The starting design is a nanobody that rests against its target mainly through CDR1 and CDR2, with help from CDR3 and the framework. The target is a photosystem II assembly factor Ycf48/Hcf136-like domain-containing protein from Anaerolineae, and the sequence may cover just one of its domains. All structures and outcomes here are computed rather than measured, with each effect judged by comparing predicted interfaces.

Target: MLSLAISPHFAGDGILLAGTEANGLFRSDDRGRTWTRLGQEVIAGAVNSILLSPQFPTSADVLAMTGDELFVSRDGGQTWSQWATELNLAEGLAAVAAPQGLAPGAPLLVGLLDGRVLYS

Starting nanobody: QVQLVESGGGLVQAGGSLRLSCAASGFTDSVVSTGWYRQAPGKEREFVAAIGLFFDDTYYADSVKGRFTISRDNAKNTVYLQMNSLKPEDTAVYYCAVSRGLPSEDESDYAYWGQGTQVTVSS

Predicted structure:
Amino acid sequence: MLSLAISPHFAGDGILLAGTEANGLFRSDDRGRTWTRLGQEVIAGAVNSILLSPQFPTSADVLAMTGDELFVSRDGGQTWSQWATELNLAEGLAAVAAPQGLAPGAPLLVGLLDGRVLYS
Amino acid sequence: QVQLVESGGGLVQAGGSLRLSCAASGFTDSVVSTGWYRQAPGKEREFVAAIGLFFDDTYYADSVKGRFTISRDNAKNTVYLQMNSLKPEDTAVYYCAVSRGLPSEDESDYAYWGQGTQVTVSS
Repeated sequence: MLSLAISPHFAGDGILLAGTEANGLFRSDDRGRTWTRLGQEVIAGAVNSILLSPQFPTSADVLAMTGDELFVSRDGGQTWSQWATELNLAEGLAAVAAPQGLAPGAPLLVGLLDGRVLYS
Repeated sequence: QVQLVESGGGLVQAGGSLRLSCAASGFTDSVVSTGWYRQAPGKEREFVAAIGLFFDDTYYADSVKGRFTISRDNAKNTVYLQMNSLKPEDTAVYYCAVSRGLPSEDESDYAYWGQGTQVTVSS
């Protein structure tokens, strides 16, 4: 399953991110012509959802959802840390939403594979 | 920057099989697709097969369809070419190459190339 996130300013900056079913996360700065793998040391396997800050790329926040983890980058995908670690995500992730964007402290809605919805 | 090492070539009788390997090291973050090409003496280099990371999609030259299989081991950064039912006309130096873009038959889209491995198929 491929996920895709496009910069809100794509027409001018050509930036998009792609999550692959088995090979992690990639970024393009040239409208998908060439790609670079991101977060290879910490993000592996499936990346099922990607959220970009509404202010991207000025605010360079990115959220990546794997099968059971949430990762955030504050530098456009160059470095990553775990987010929402206080939540028990062991049942697996189905969906994530960020109704107020991705700034530190912003709430997340997290849907699990068992049907629960958690709020962070 | 990306270093590619082919292995698995050799001499084999017609009808036989070989498995080639292409191991990538170095700055592998820029490896999005991997292709195999071959060049027989006195001939132009030709496309054999390619595989992409995004969809695990595979592509084959008509001359090898049904006989060759390209695959990838994600954990080892290694791409394989399983060659079955080999024919004397498969004799060539086989090169692997990697691209930062989606799989392509156009060799100019591939930024990094291996040194090649010889495959010789005797009749």

Residues are numbered sequentially along each chain, not by an antibody scheme. In the binder's CDR1, Asp29 makes a backbone-to-backbone hydrogen bond with the target's Arg37, and Val32 leans on target Trp35. In CDR2, Leu53 lies against target Asn23 and Phe26 and hydrogen-bonds to Asn23 through its backbone, while Phe54 nestles among target Ala18, Thr20, Phe26 and Trp35. The binder's framework Asn74 also bonds to Asn23, and its CDR3 Arg100 rests on target Thr34 and pairs backbones with Trp35.

Each trial applies its swaps to the template, the best design so far. Swapped residues always belong to the binder.

Trial 1 puts valine in place of Asp29 and threonine in place of Leu53. Benchmarked against the template, the variant ranks far lower for predicted binding. The model cannot place it reliably, so there are no new contacts to read. Threonine may be too short to cover target Phe26 as leucine does, but either swap could be responsible.

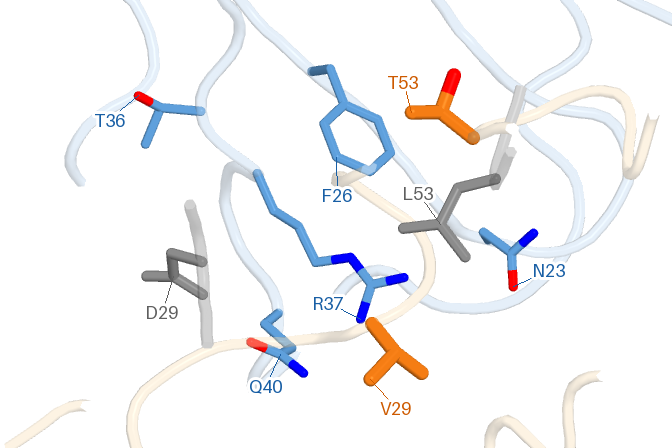
Thr53 and Val29, laid onto the template's pose near target Asn23, Phe26 and Arg37, with old side chains gray, new ones orange and target residues blue. Throughout, dashed lines are the polar contacts of just the one model drawn; some don't hold up in repeat predictions, and the text doesn't count them.

Trial 2 tries lysine in place of Phe54. For predicted binding to the target, this is very harmful, and no dependable pose emerges. The phenylalanine sits in a largely nonpolar patch around target Phe26 and Trp35, where burying a charge would probably be costly.

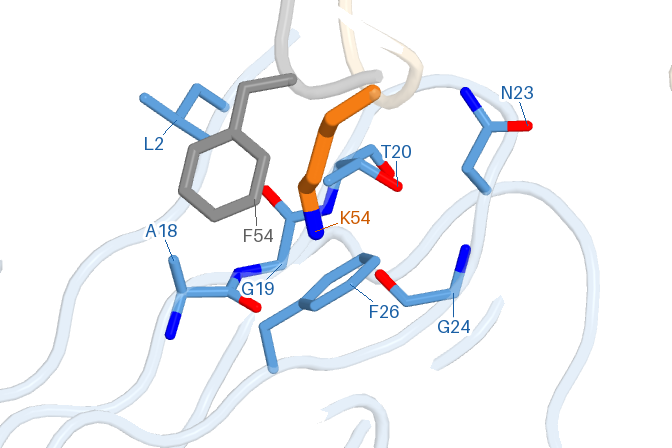
Lysine in place of Phe54, laid onto the template's pose near target Ala18, Thr20 and Phe26.

Trial 3 combines threonine in place of Phe54 with alanine in place of Gly101 in CDR3. Per the model, the pair probably impairs recognition of the target severely, leaving the pose uncertain. Gly101 only grazes target Arg33, so suspicion falls on the small, polar threonine, although alanine could also restrict the shape of CDR3.

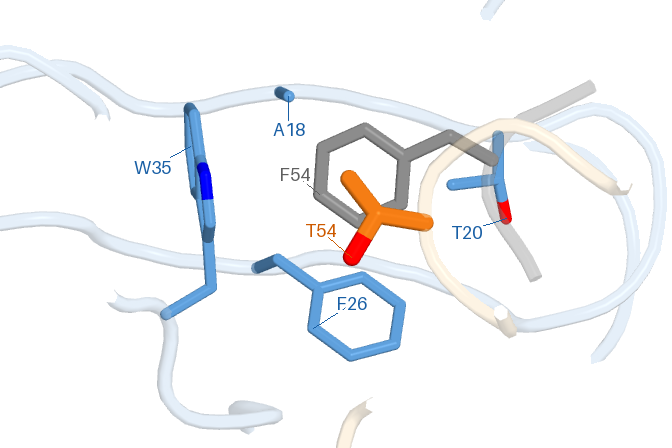
Threonine in place of Phe54, with target Ala18, Thr20, Phe26 and Trp35.

Trial 4 brings serine in place of Asp29 and asparagine in place of the binder's Thr34. Set against the template, the variant ranks higher for predicted binding. Serine keeps the backbone bond to target Arg37 and now also nestles against that residue. Position 34 has no lasting contact before or after. The visible change is at 29, but neither swap is tested alone, and both carry forward into the new template.

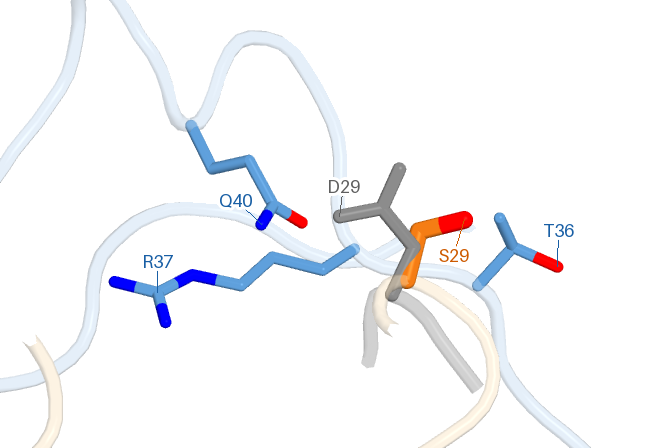
Serine in place of Asp29, with target Thr36, Arg37 and Gln40.

Trial 5 puts leucine in place of Ser29. For binding to the target, the swap is predicted to be very harmful, and the model no longer settles on a pose. A branched, greasy side chain may fit poorly where serine holds its backbone close to the target's charged Arg37.

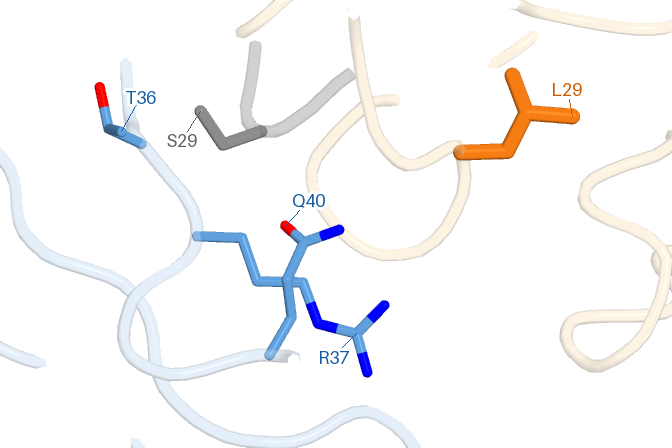
Leucine in place of Ser29, laid onto the template's pose near target Thr36, Arg37 and Gln40.

Trial 6 tries threonine in place of Ser29 and asparagine in place of Ser30. Per the model, this probably leaves recognition of the target intact. Threonine, also small and hydroxyl-bearing, reproduces serine's contacts with target Arg37. Position 30 goes from brushing target Trp35 to brushing Thr36, and the binder's Arg100 gains a hydrogen bond to Thr36. With no clear advantage, the template stays.

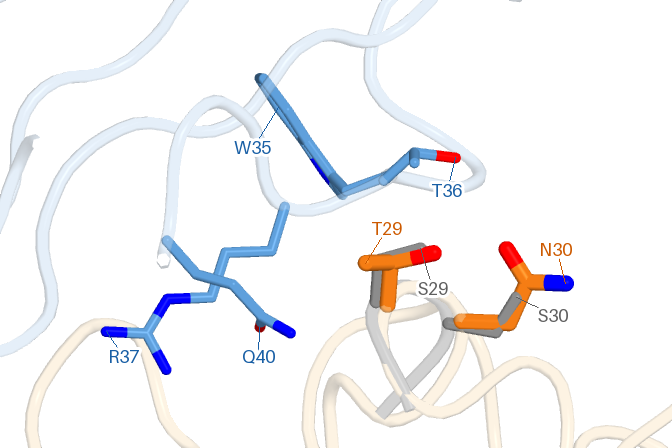
Thr29 and Asn30 in place of the two serines, with target Trp35, Thr36 and Arg37.

Trial 7 pairs phenylalanine in place of Val32 with leucine in place of Phe55 in CDR2. Compared with the template, the variant ranks far lower for predicted binding and has no trustworthy pose. In the template, Val32 touches both target Phe26 and Trp35, and Phe55 rests on target Leu2. A ring at 32 may crowd the target's rings, though the two swaps cannot be separated.

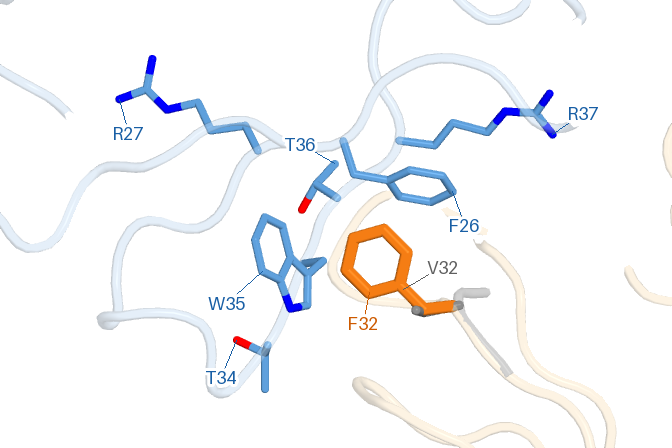
Phenylalanine in place of Val32, laid onto the template's pose near target Phe26 and Trp35.

Trial 8 puts arginine in place of Val32. For predicted binding, this is very harmful, again with no reliable placement. Arginine is long and charged, and probably a poor match for the space valine occupies against the target's aromatic pair.

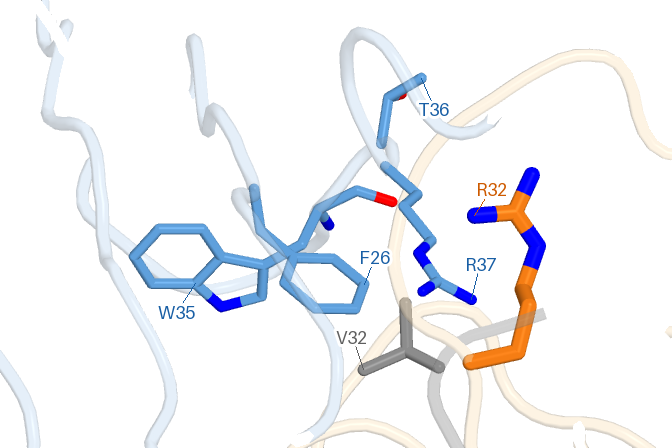
Arginine in place of Val32, laid onto the template's pose near target Phe26, Trp35 and Arg37.

Trial 9 tries glutamate in place of Leu53. Per the model, it probably impairs recognition of the target. Glutamate keeps the backbone bond to target Asn23 and the contact with Phe26, and even forms a salt bridge with Arg37, but it no longer lies snugly against Asn23. An exposed charge pair may not repay the loss of leucine's nonpolar fit.

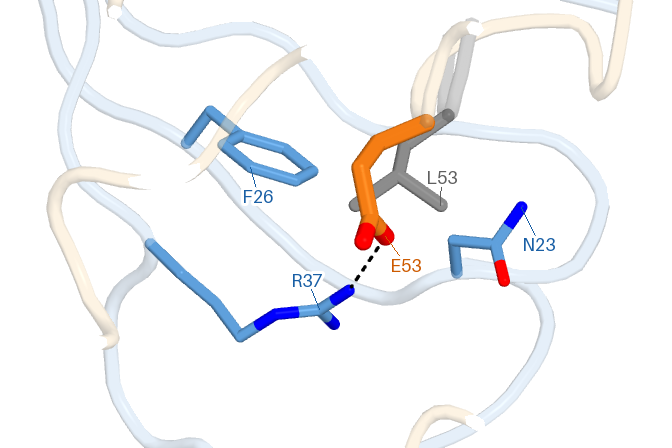
Glutamate in place of Leu53, with target Asn23, Phe26 and Arg37.

Trial 10 puts tyrosine in place of Asp56 in CDR2. Benchmarked against the template, the variant ranks lower for predicted binding. Tyrosine hydrogen-bonds to target Asn23, as aspartate does, and adds contact with Ala22, while the binder's Asn74 settles against Asn23. However, the binder's Leu53 comes off target Phe26. The larger ring may shift the loop, gaining at the rim and losing at the centre.

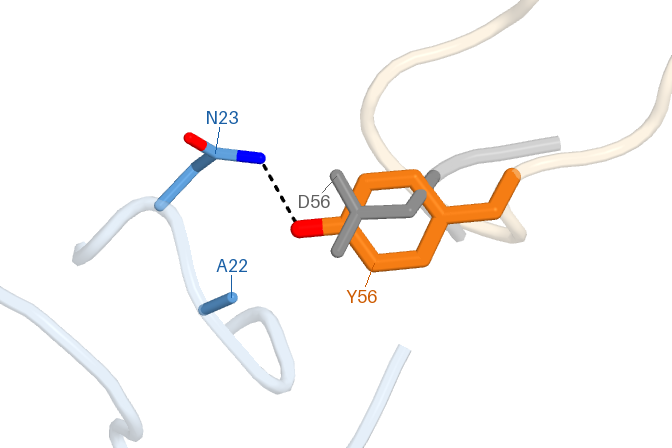
Tyrosine in place of Asp56, with target Ala22 and Asn23.

Trial 11 combines threonine in place of Val32 with proline in place of Phe54. For binding to the target, the pair is predicted to be very harmful, and the pose is unresolved. Both original residues touch target Phe26 and Trp35, with Phe54 also reaching Leu2 in this template. Threonine adds polarity and proline constrains the backbone, and either could spoil the fit.

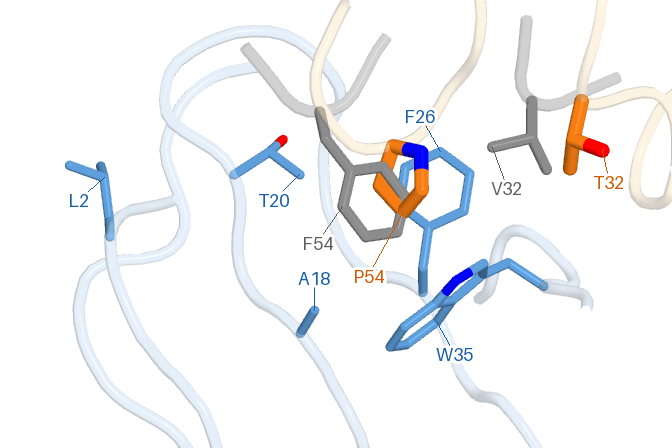
Proline in place of Phe54 and threonine in place of Val32, with target Thr20, Phe26 and Trp35.

Trial 12 brings leucine in place of Thr28 in CDR1 and tyrosine in place of Leu53. Per the model, these probably impair recognition of the target. Position 28 loses its faint touch on target Gln40, while tyrosine retains leucine's contacts with Asn23 and Phe26. So small a change in contacts does not really explain the drop.

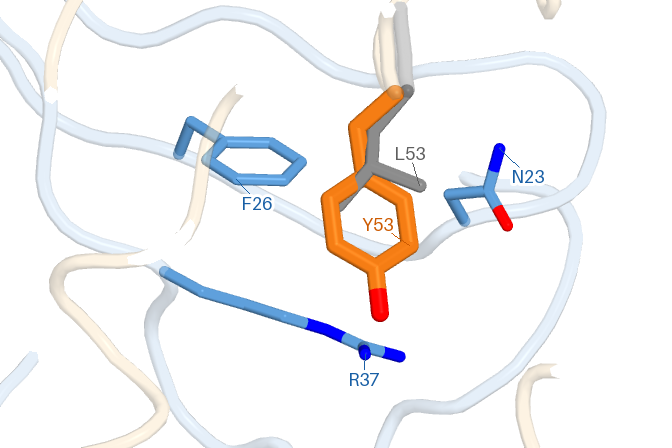
Tyrosine in place of Leu53, with target Asn23, Phe26 and Arg37.

Trial 13 tries tryptophan in place of Ser29 and valine in place of Phe55. Next to the template, the variant ranks lower for predicted binding. Tryptophan makes no lasting contact, and the binder's Ser30 bonds to the backbone of target Arg37 instead. Valine touches target Glu21 rather than Leu2. The binder's Val32 also leaves Phe26, and its Asp56 loses the bond to Asn23, suggesting that both loops have shifted.

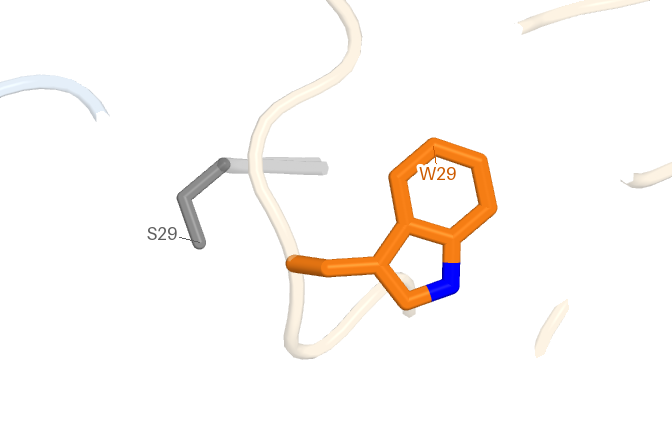
Tryptophan in place of Ser29, with the template laid onto the new pose and no target residue close enough to draw.

Trial 14 puts isoleucine in place of Phe54. For predicted binding to the target, this is beneficial. Isoleucine gives up target Leu2 and Ala18 but keeps Thr20, Phe26 and Trp35, and gains a backbone-to-backbone hydrogen bond with Met1. The binder's Thr28 now bonds to target Gln40, though its Asp56 comes near the like-charged Glu21. A more compact side chain that is still substantial and nonpolar may let the loop seat better. Ile54 joins the template.

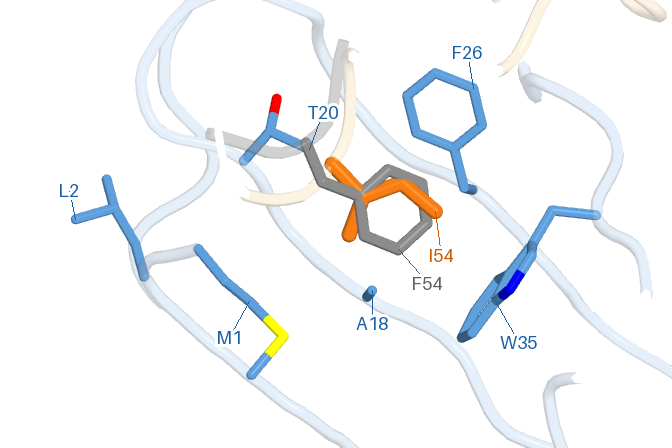
Isoleucine in place of Phe54, with target Met1, Thr20, Phe26 and Trp35.

Trial 15 pairs valine in place of Ile54 with tyrosine in place of Phe55. Per the model, this probably impairs recognition of the target. Valine still touches target Phe26 and Trp35 but loses Thr20 and the bond to Met1. Tyrosine rests on Met1 as Phe55 does in this template, and the binder's Arg72 approaches the like-charged target Arg37. Valine may be a little too short, although it is not tested alone.

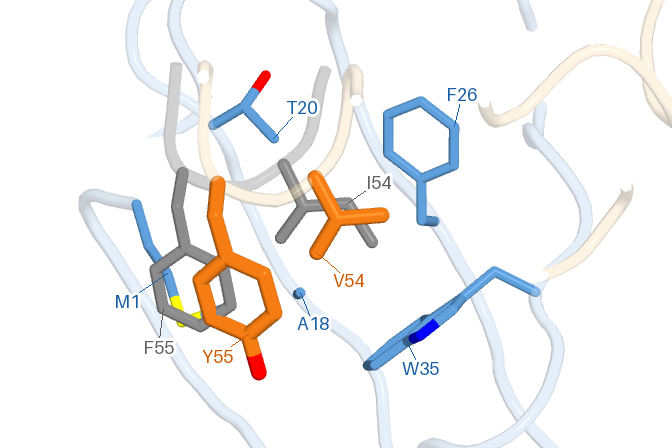
Valine in place of Ile54 and tyrosine in place of Phe55, with target Met1, Thr20, Phe26 and Trp35.

Trial 16 puts leucine in place of Val32. Benchmarked against the template, the variant ranks far lower for predicted binding, and the model cannot place it with confidence. Leucine is nonpolar too, just one carbon larger and branched differently, so the space against target Phe26 and Trp35 appears selective for shape.

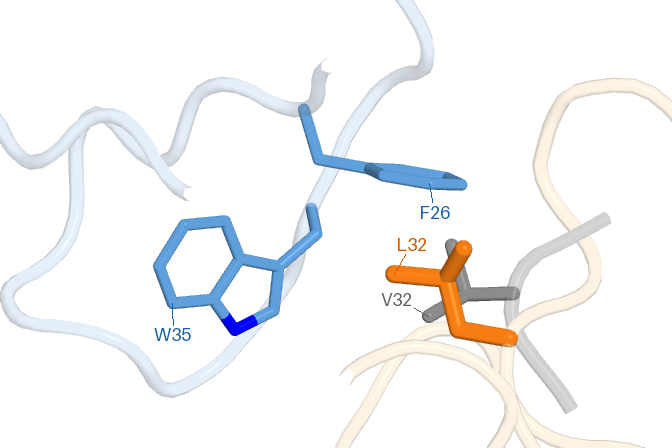
Leucine in place of Val32, with target Phe26 and Trp35.

Trial 17 combines serine in place of Val32 with tyrosine in place of Leu53. For predicted binding to the target, the pair is harmful. Serine touches target Phe26 but not Trp35, while tyrosine again preserves leucine's contacts. The binder's Arg72 and Asn74 gain hydrogen bonds to target Asn23 and the Ala22 backbone respectively, but Arg72 nears Arg37. Meanwhile the binder's Thr28 loses its bond to Gln40, and Ser29 no longer nestles against Arg37. CDR1 seems to loosen, though neither swap can be singled out.

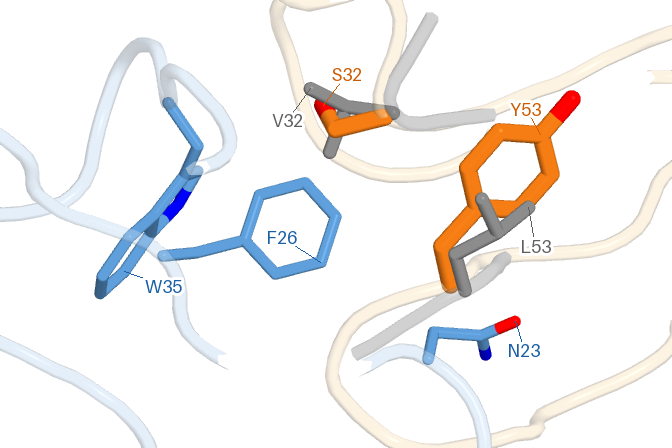
Tyrosine in place of Leu53 and serine in place of Val32, with target Asn23, Phe26 and Trp35.

The best design overall is the template from trial 14, carrying Ser29, Asn34 and Ile54. It ranks far above the start for predicted binding, and its interface is modelled with confidence.

Final nanobody: QVQLVESGGGLVQAGGSLRLSCAASGFTSSVVSNGWYRQAPGKEREFVAAIGLIFDDTYYADSVKGRFTISRDNAKNTVYLQMNSLKPEDTAVYYCAVSRGLPSEDESDYAYWGQGTQVTVSS

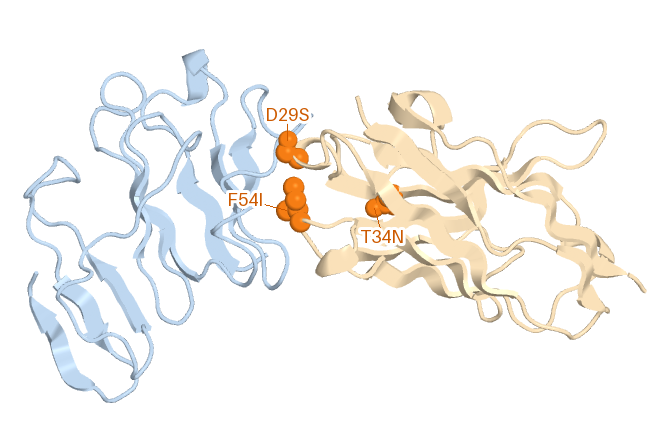
The whole final complex, with the target pale blue, the binder pale orange and the side chains that differ from the start as orange spheres.

The predictions favor a well-fitted nonpolar centre over the target's Phe26 and Trp35. On the binder, that means valine at 32, where both arginine and leucine are predicted to cost heavily, leucine at 53, and isoleucine at 54, ahead of phenylalanine. Beside them, Phe55 rests on target Met1.

Around that centre, they favor a small polar side chain at binder position 29, serine or apparently threonine, with its backbone paired to target Arg37. The favored design also has hydrogen bonds from Thr28 to target Gln40, from Asp56, Asn74 and the Leu53 backbone to Asn23, from the Ile54 backbone to Met1, and from Arg100 to Trp35 and Thr36.

They disfavor charges at binder positions 32, 53 and 54, extra bulk at 32, large nonpolar residues at 29, and tyrosine at 56. In these models, a new salt bridge or rim contact does not make up for a poorer fit at the centre.